The target is a YlxR domain-containing protein: MPTHSVPTEGSAPLRTCIGCRRREDQNLLVRLALDPSTETRSVTVDLRRRLPGRGAWLHPATDCLQVALRRRAFHRAFRGPVETDSLTDLFEQTVTSAPPMTAEEQDTPALTTDNESGSEI

The starting binder is a nanobody, numbered sequentially along its chain: QVQLQESGGGLVQAGGSLKLSCTASGLTSNIPALGWFRQIARKKREFVASIIIIIGLTNYLDSVKGRFIISRDDAKNTLYLQMNSLKPEDTAVYYCAAFGYTRGIGSSDWLSYWGQGTQVTVSS

In silico complex, binder last:
């Protein structure tokens, strides 16, 4: 049974996803920061969590990225215009290069998995 | 529906190694993160390791860094945890977990899916 993600004891700090606004163990999020290797203000994934300056946290899911883009959340988080093309390309390339199992997304789906069972973690 | 099954637990001497496996079914592009957690009796579950699938980013609990390695085999839909240099304090029930959201939901219902757990016991 699926449950909403909850913090666990001994985990790293909680962070707020810039897309969906839920708090999450940072080990399940990606940190985003401005890319110091370019002269533009480009948002990139901070894999080692060592890039200087402001950071933002995002669930590594296309829906959360799209929500953040629609709400202009990156502009607010980084206090000005930023370029997000590299970030969106990364998420799109990964999705389009997914294995042929993406044929399942053609879809018989959309049946909601139902939440009528009792308590879950 | 996401279903997870752990295996590979058991009894091992301190300093030894063990490799846990988690077979997964029902994983889709909606499940971008997988991980391992552990639970000592009467304590809350503790994060051990995670992998963010789209970029291959791994994260580890500080006390297991350098000793544990998370990995996966896409062809077998299997997540692994290689545990080296085991210590008695690593004794716990280890759980495989998957994290994602339901398809087509407008707001972000980020959900967690859990296996039944496998016992790891490290003796001195």
């Amino acid at each position: 049974m699926p449950t909403h993600s909850v913090p666990t004891e001994g985990s790293a700090p909680l962070r707020t996803c810039i897309g969906c606004r839920r708090r999450e163990d940072q080990n399940l999020l990606v940190r985003l920061a401005l890319d110091p290797s370019t002269e533009t203000r480009s948002v990139t994934v901070d894999l080692r969590r060592r890039l200087p300056g402001r950071g933002a946290w995002l669930h590594p899911a296309t829906d959360c990225l799209q929500v953040a883009l629609r709400r202009r959340a990156f502009h607010r988080a980084f206090r000005g215009p930023v370029e997000t093309d590299s970030l969106t390309d990364l998420f799109e390339q990964t999705v389009t290069s997914a294995p042929p199992m993406t044929a399942e997304e053609q879809d018989t789906p959309a049946l909601t998995t139902d939440n009528e069972s009792g308590s879950e973690i | 529906q996401v279903q997870l099954q752990e295996s590979g637990g058991g009894l091992v001497q301190a300093g030894g190694s063990l490799k846990l496996s988690c077979t997964a079914s029902g994983l889709t592009s909606n499940i971008p993160a997988l991980g391992w957690f552990r639970q000592i009796a009467r304590k809350k579950r503790e994060f051990v390791a995670s992998i963010i699938i789209i970029i291959g980013l791994t994260n580890y609990l500080d006390s297991v860094k350098g000793r544990f390695i998370i990995s996966r085999d896409d062809a077998k839909n299997t997540l692994y945890l290689q545990m080296n240099s085991l210590k008695p304090e690593d004794t716990a029930v280890y759980y495989c977990a998957a994290f994602g959201y339901t398809r087509g939901i407008g707001s972000s219902d980020w959900l967690s899916y859990w296996g039944q757990g496998t016992q790891v016991t490290v003796s001195s």

All structures and binding outcomes here are computed predictions, with no experimental measurements behind them.

What is L57P likely to do to binding? Likely diminish it. The binder's L57, in CDR2, only grazes the target's V30 and L47, yet with proline there the complex cannot be modelled with confidence. Proline may distort the loop by restricting its backbone. The starting design remains the running best.

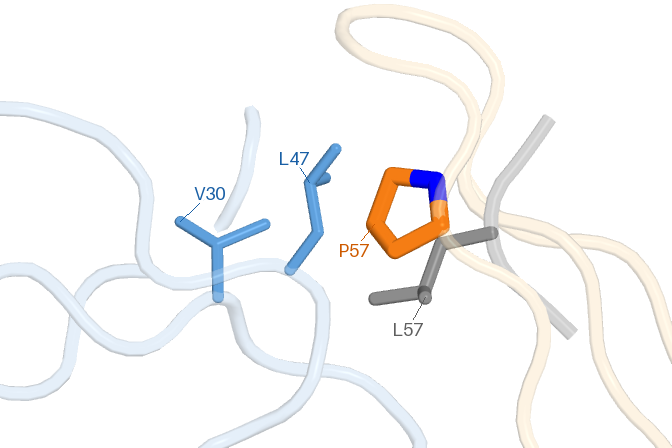
L57P is shown near the target's V30 and L47, with the old side chain gray, the new one orange and target residues blue. Only one of the repeated predictions is pictured each time, with dashes for its possible hydrogen bonds; the discussion ignores those that don't recur across predictions.

Is the Y113H variant a better binder than the running best? No, they are predicted to be on par. Tyrosine at this CDR3 position rests against the target's P2, while histidine finds no lasting partner. The binder shifts, and its L111 and S112 lose contacts with the target's H4 and T3, suggesting that this grip on the N-terminal tail contributes little. Tyrosine stays.

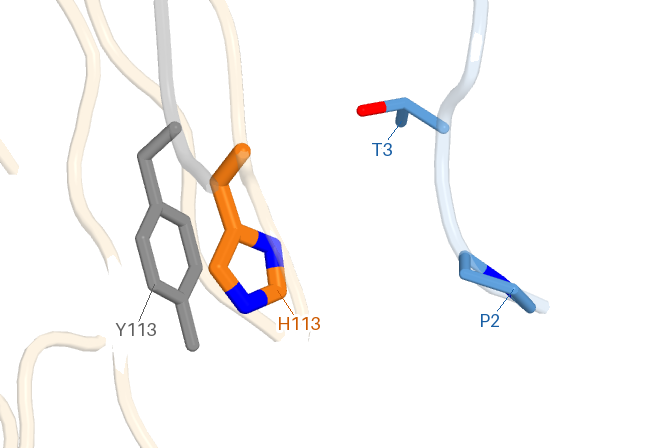
Y113H is shown with the target's P2 and T3.

What happens to binding when the binder carries L57Y? It probably deteriorates. In place of leucine's light touch, tyrosine packs against the target's L47 and hydrogen-bonds to its backbone. These added contacts do not explain the decline, and leucine is kept.

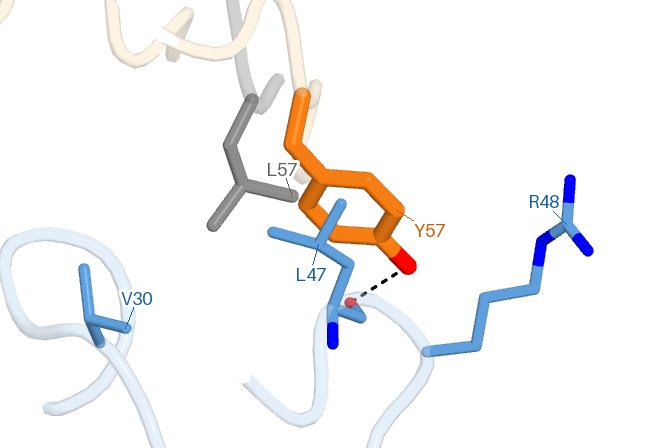
L57Y is shown with the target's V30, L47 and R48.

What is I55L likely to do to binding? Likely nothing. In CDR2, isoleucine lies against the target's L47 and L90, whereas leucine meets V30 and L47. The pose moves, and the binder's framework R45 loses a backbone hydrogen bond to the target's E9. Similarly sized hydrophobic side chains seem to serve equally well, and the mutation is not kept.

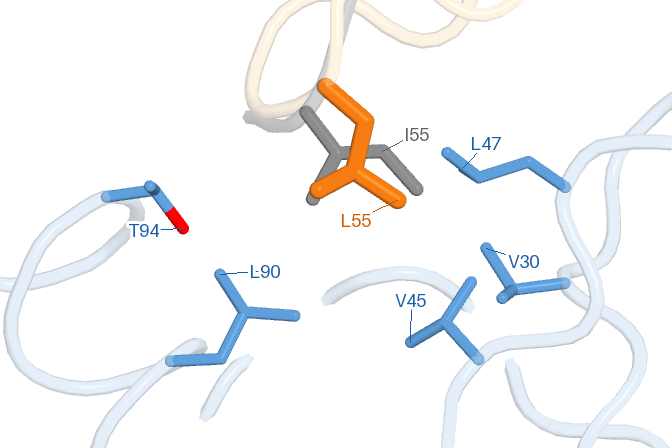
I55L is shown with the target's V30, V45, L47, L90 and T94.

Does the N30D variant bind better than the running best? Yes, it is predicted to be the better binder. Neither residue at this CDR1 position holds a steady contact with the target, so any benefit of the added negative charge is presumably indirect. As the binder shifts, its I55 gains the target's V30 and its R45 loses the backbone bond to E9. N30D joins the running best.

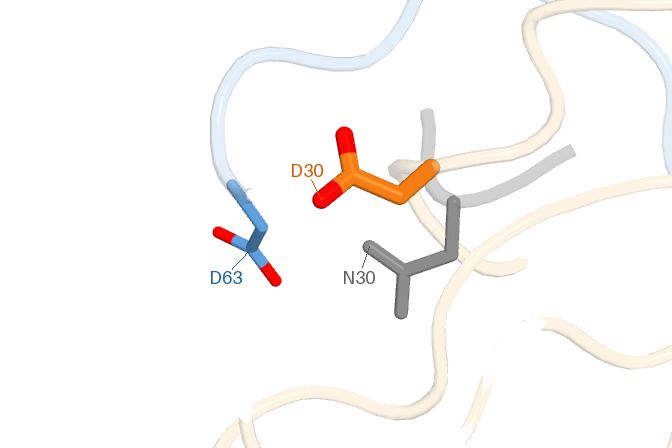
N30D is shown with the target's D63.

What happens to binding with I55F? It probably improves. The binder's isoleucine now touches the target's V30, L47 and L90. Phenylalanine keeps these and, with a change in pose, also reaches V45 and F91. Its larger ring appears to fill this hydrophobic patch between strands and helix more completely. I55F is carried forward.

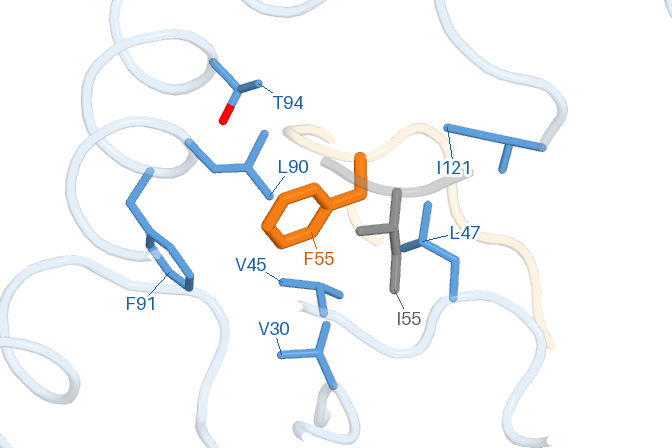
I55F is shown with the target's V30, V45, L47, L90, F91, T94 and I121.

What is Y113I likely to do to binding? Likely diminish it. The binder's tyrosine by now only brushes the target's P2 and T3, and isoleucine has no stable contact. The pose changes, bringing the binder's F55 against the target's T94 and its D74 against P99. The contacts offer no clear reason for the decline, and the mutation is dropped.

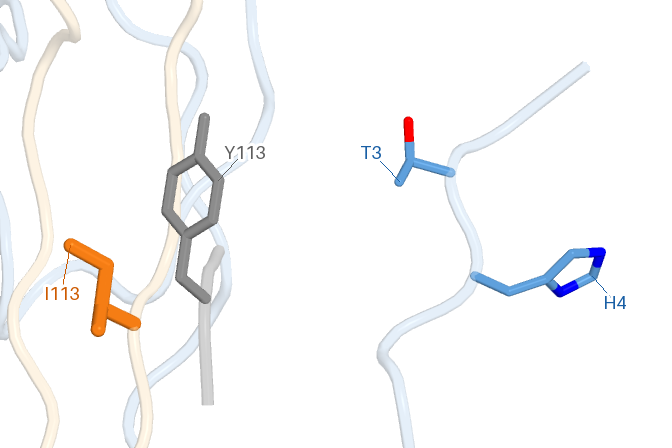
Y113I is shown with the target's T3 and H4.

Is the S108G variant a better binder than the running best? No, they are modelled as about equal. Glycine removes this CDR3 serine's faint contact with the target's D63, while a shift lets the binder's W110 hydrogen-bond to the target's H59. Neither change seems to matter much, and serine stays.

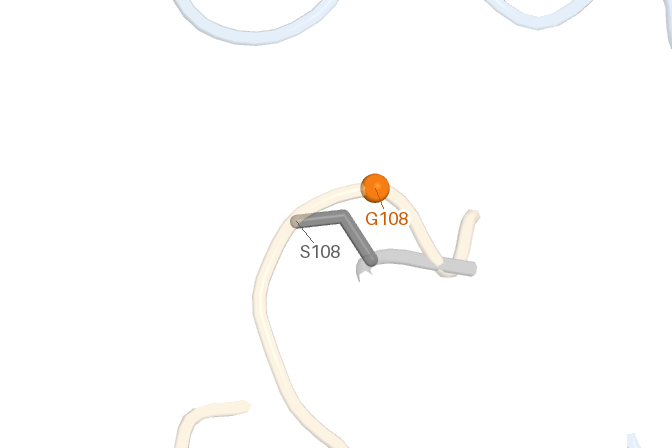
S108G is shown with the old binder laid onto the new pose and no target residue close enough to draw.

What happens to binding when the binder carries P32N? It probably improves. Proline in CDR1 sits against the target's P60. Asparagine preserves that contact, adds A61 and hydrogen-bonds to the backbone of P60. Its amide can donate a hydrogen bond where proline cannot, which plausibly explains the gain. P32N enters the running best.

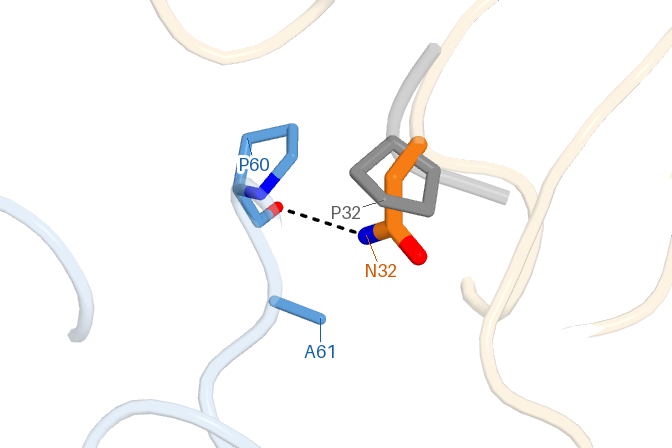
P32N is shown with the target's P60 and A61.

What is W110F likely to do to binding? Likely diminish it. This CDR3 tryptophan hydrogen-bonds to the target's E24 and packs against H59 and P60. Phenylalanine touches E24 and H59 but has no ring NH to donate and misses P60. The binder also moves, and its N32 loses the target's A61. Both the size and the donor of the indole may matter, and tryptophan is retained.

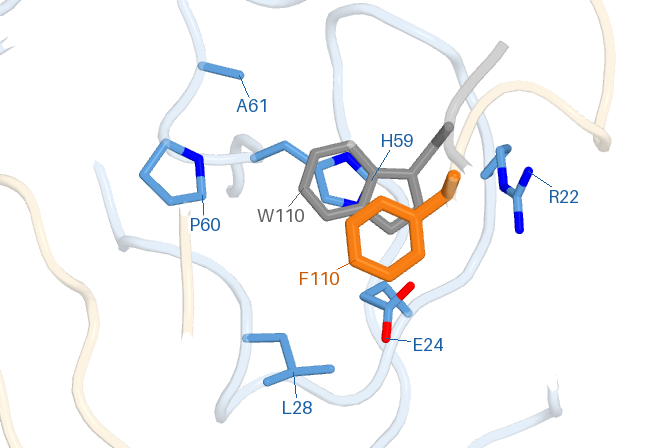
W110F is shown with the target's R22, E24, L28, H59, P60 and A61.

With N32 now in place, is the S108G variant better than the running best? No, they are predicted to be on par. The pose shifts, but neither serine nor glycine engages the target steadily, so the hydroxyl appears dispensable. The running best is unchanged.

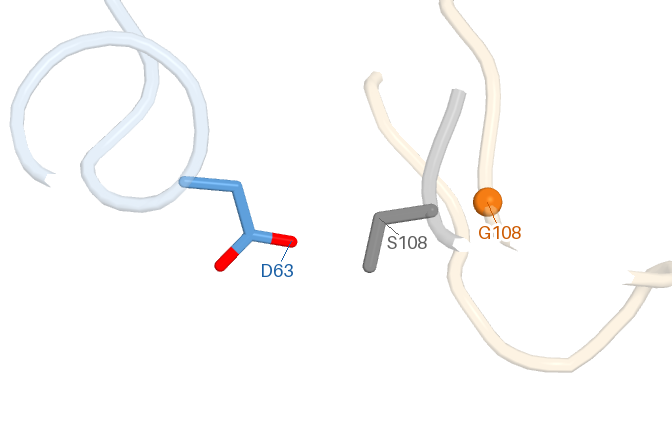
S108G is shown with the target's D63.

What happens to binding with Y113V? It probably stays level. The binder's tyrosine no longer has a persistent target contact, nor does valine, although the binder's L111 loses the target's H4. Since the similar isoleucine fared worse in an earlier background, position 113 yields no simple side-chain rule. Tyrosine remains.

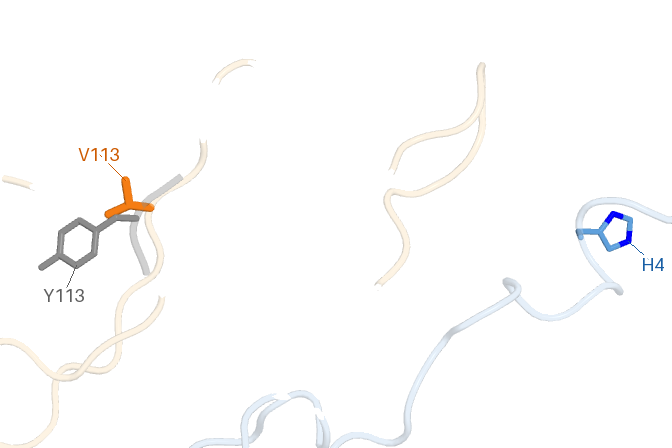
Y113V is shown with the target's H4.

What is G56N likely to do to binding? Likely nothing. Although this CDR2 position is next to the binder's F55, neither glycine nor asparagine settles against the target. The pose shifts, but the loop seems to tolerate a side chain here. The mutation is set aside.

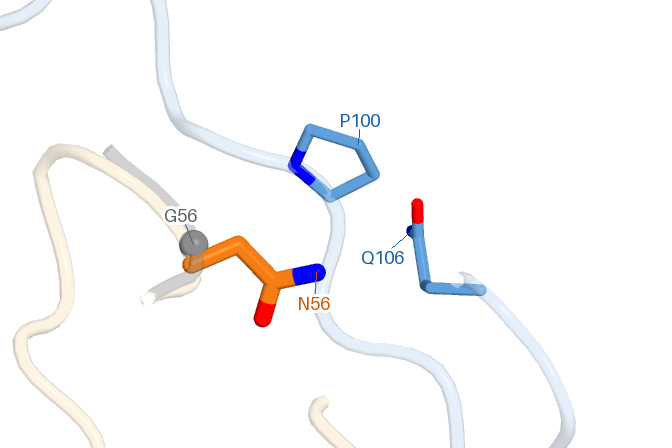
G56N is shown with the target's P100 and Q106.

Does the T58S variant bind better than the running best? No, the two are expected to bind about equally. The mutation removes a methyl group in CDR2 and the pose moves, but neither residue has a steady target partner, so there is apparently little to gain or lose. Threonine stays.

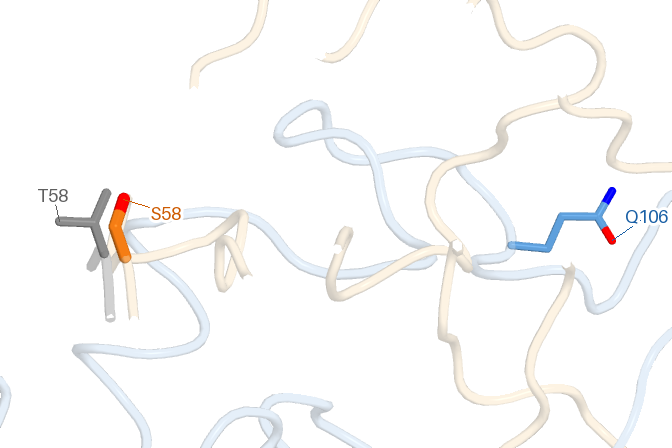
T58S is shown with the target's Q106.

What happens to binding when the binder carries L111Q? It probably stays level. Leucine in CDR3 leans on the target's H4, a contact that the polar glutamine gives up as the binder shifts. This again suggests that the target's tail offers little, and leucine is left in place.

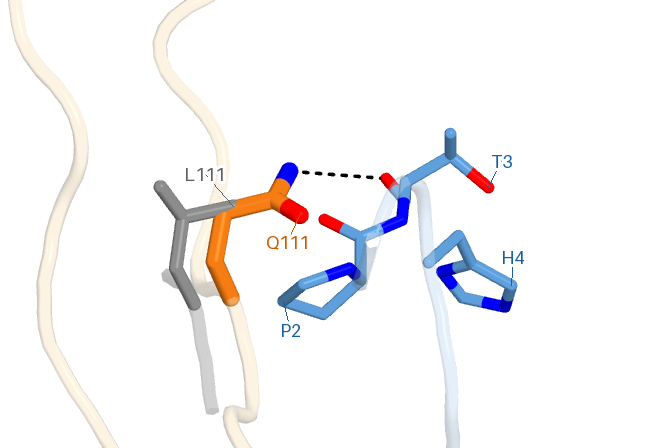
L111Q is shown with the target's P2, T3 and H4.

What is F55W likely to do to binding? Likely diminish it. Like phenylalanine, tryptophan contacts the target's V30, V45, L47 and F91, but the pose changes and it trades L90 for T94. The bulkier indole may be too large to seat as well in this patch. Phenylalanine is kept.

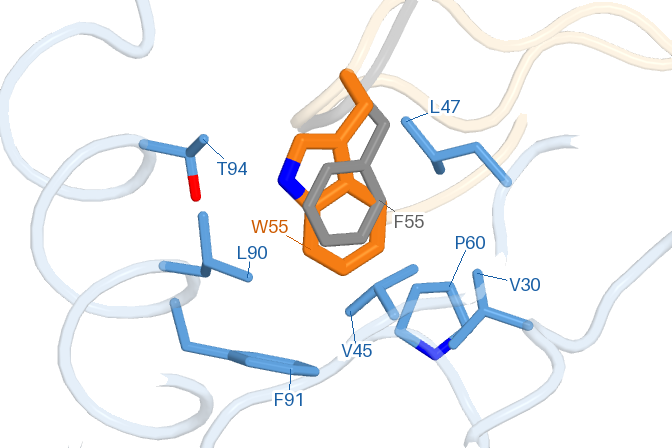
F55W is shown with the target's V30, V45, L47, P60, L90, F91 and T94, with the old binder laid onto the new pose.

Is the F55R variant a better binder than the running best? No, it is predicted to be a far poorer one. Phenylalanine nestles among the target's V30, V45, L47, L90 and F91, whereas arginine yields no reliable model of the complex. Burying a charge among these nonpolar side chains is probably too costly, and the mutation is discarded.

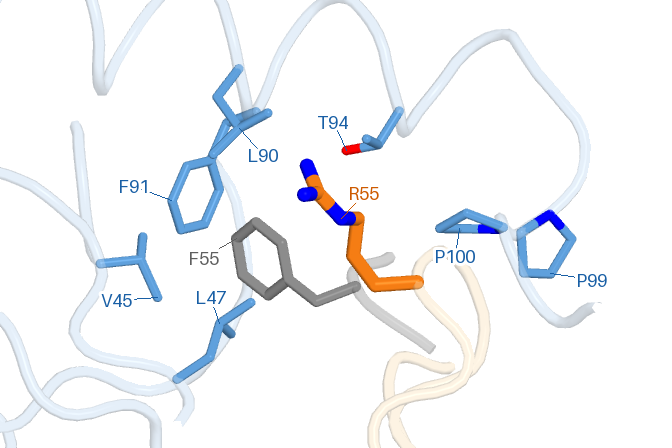
F55R is shown with the target's V45, L47, L90, F91, T94, P99 and P100, with the variant laid onto the earlier design's pose.

The best design overall carries N30D, P32N and I55F. It is predicted to bind far better than the start, with moderate confidence in the modelled interface. Its sequence is: QVQLQESGGGLVQAGGSLKLSCTASGLTSDINALGWFRQIARKKREFVASIIIIFGLTNYLDSVKGRFIISRDDAKNTLYLQMNSLKPEDTAVYYCAAFGYTRGIGSSDWLSYWGQGTQVTVSS

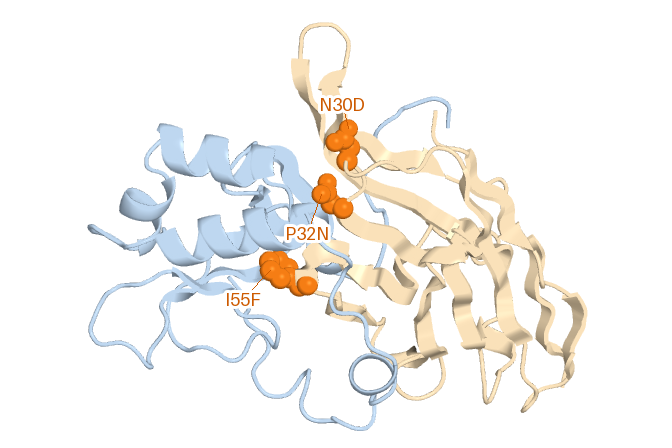
The whole final complex is shown with the target pale blue, the binder pale orange and the side chains that differ from the start as orange spheres.

The predictions favor a binder that fills the target's hydrophobic patch of V30, V45, L47, L90 and F91 with phenylalanine at position 55. Around the target's H59, P60 and A61, they favor side chains that both pack and donate hydrogen bonds: asparagine at binder position 32, bonding to the P60 backbone, and tryptophan at 110, bonding to E24. Aspartate at binder position 30 is also preferred, without a direct contact to explain it.

Other modelled contacts go untested by mutation. The binder's I52, I54 and F99 cover the target's L28, P60, F91 and T94 between them, its S50 and N59 hydrogen-bond to the backbone of the target's N27, and its D109 forms a salt bridge with R22.

The mutations tried at binder positions 56, 58, 108, 111 and 113 bring no predicted gain. The models argue against tryptophan and especially arginine at 55, proline or tyrosine at 57, phenylalanine at 110 and isoleucine at 113.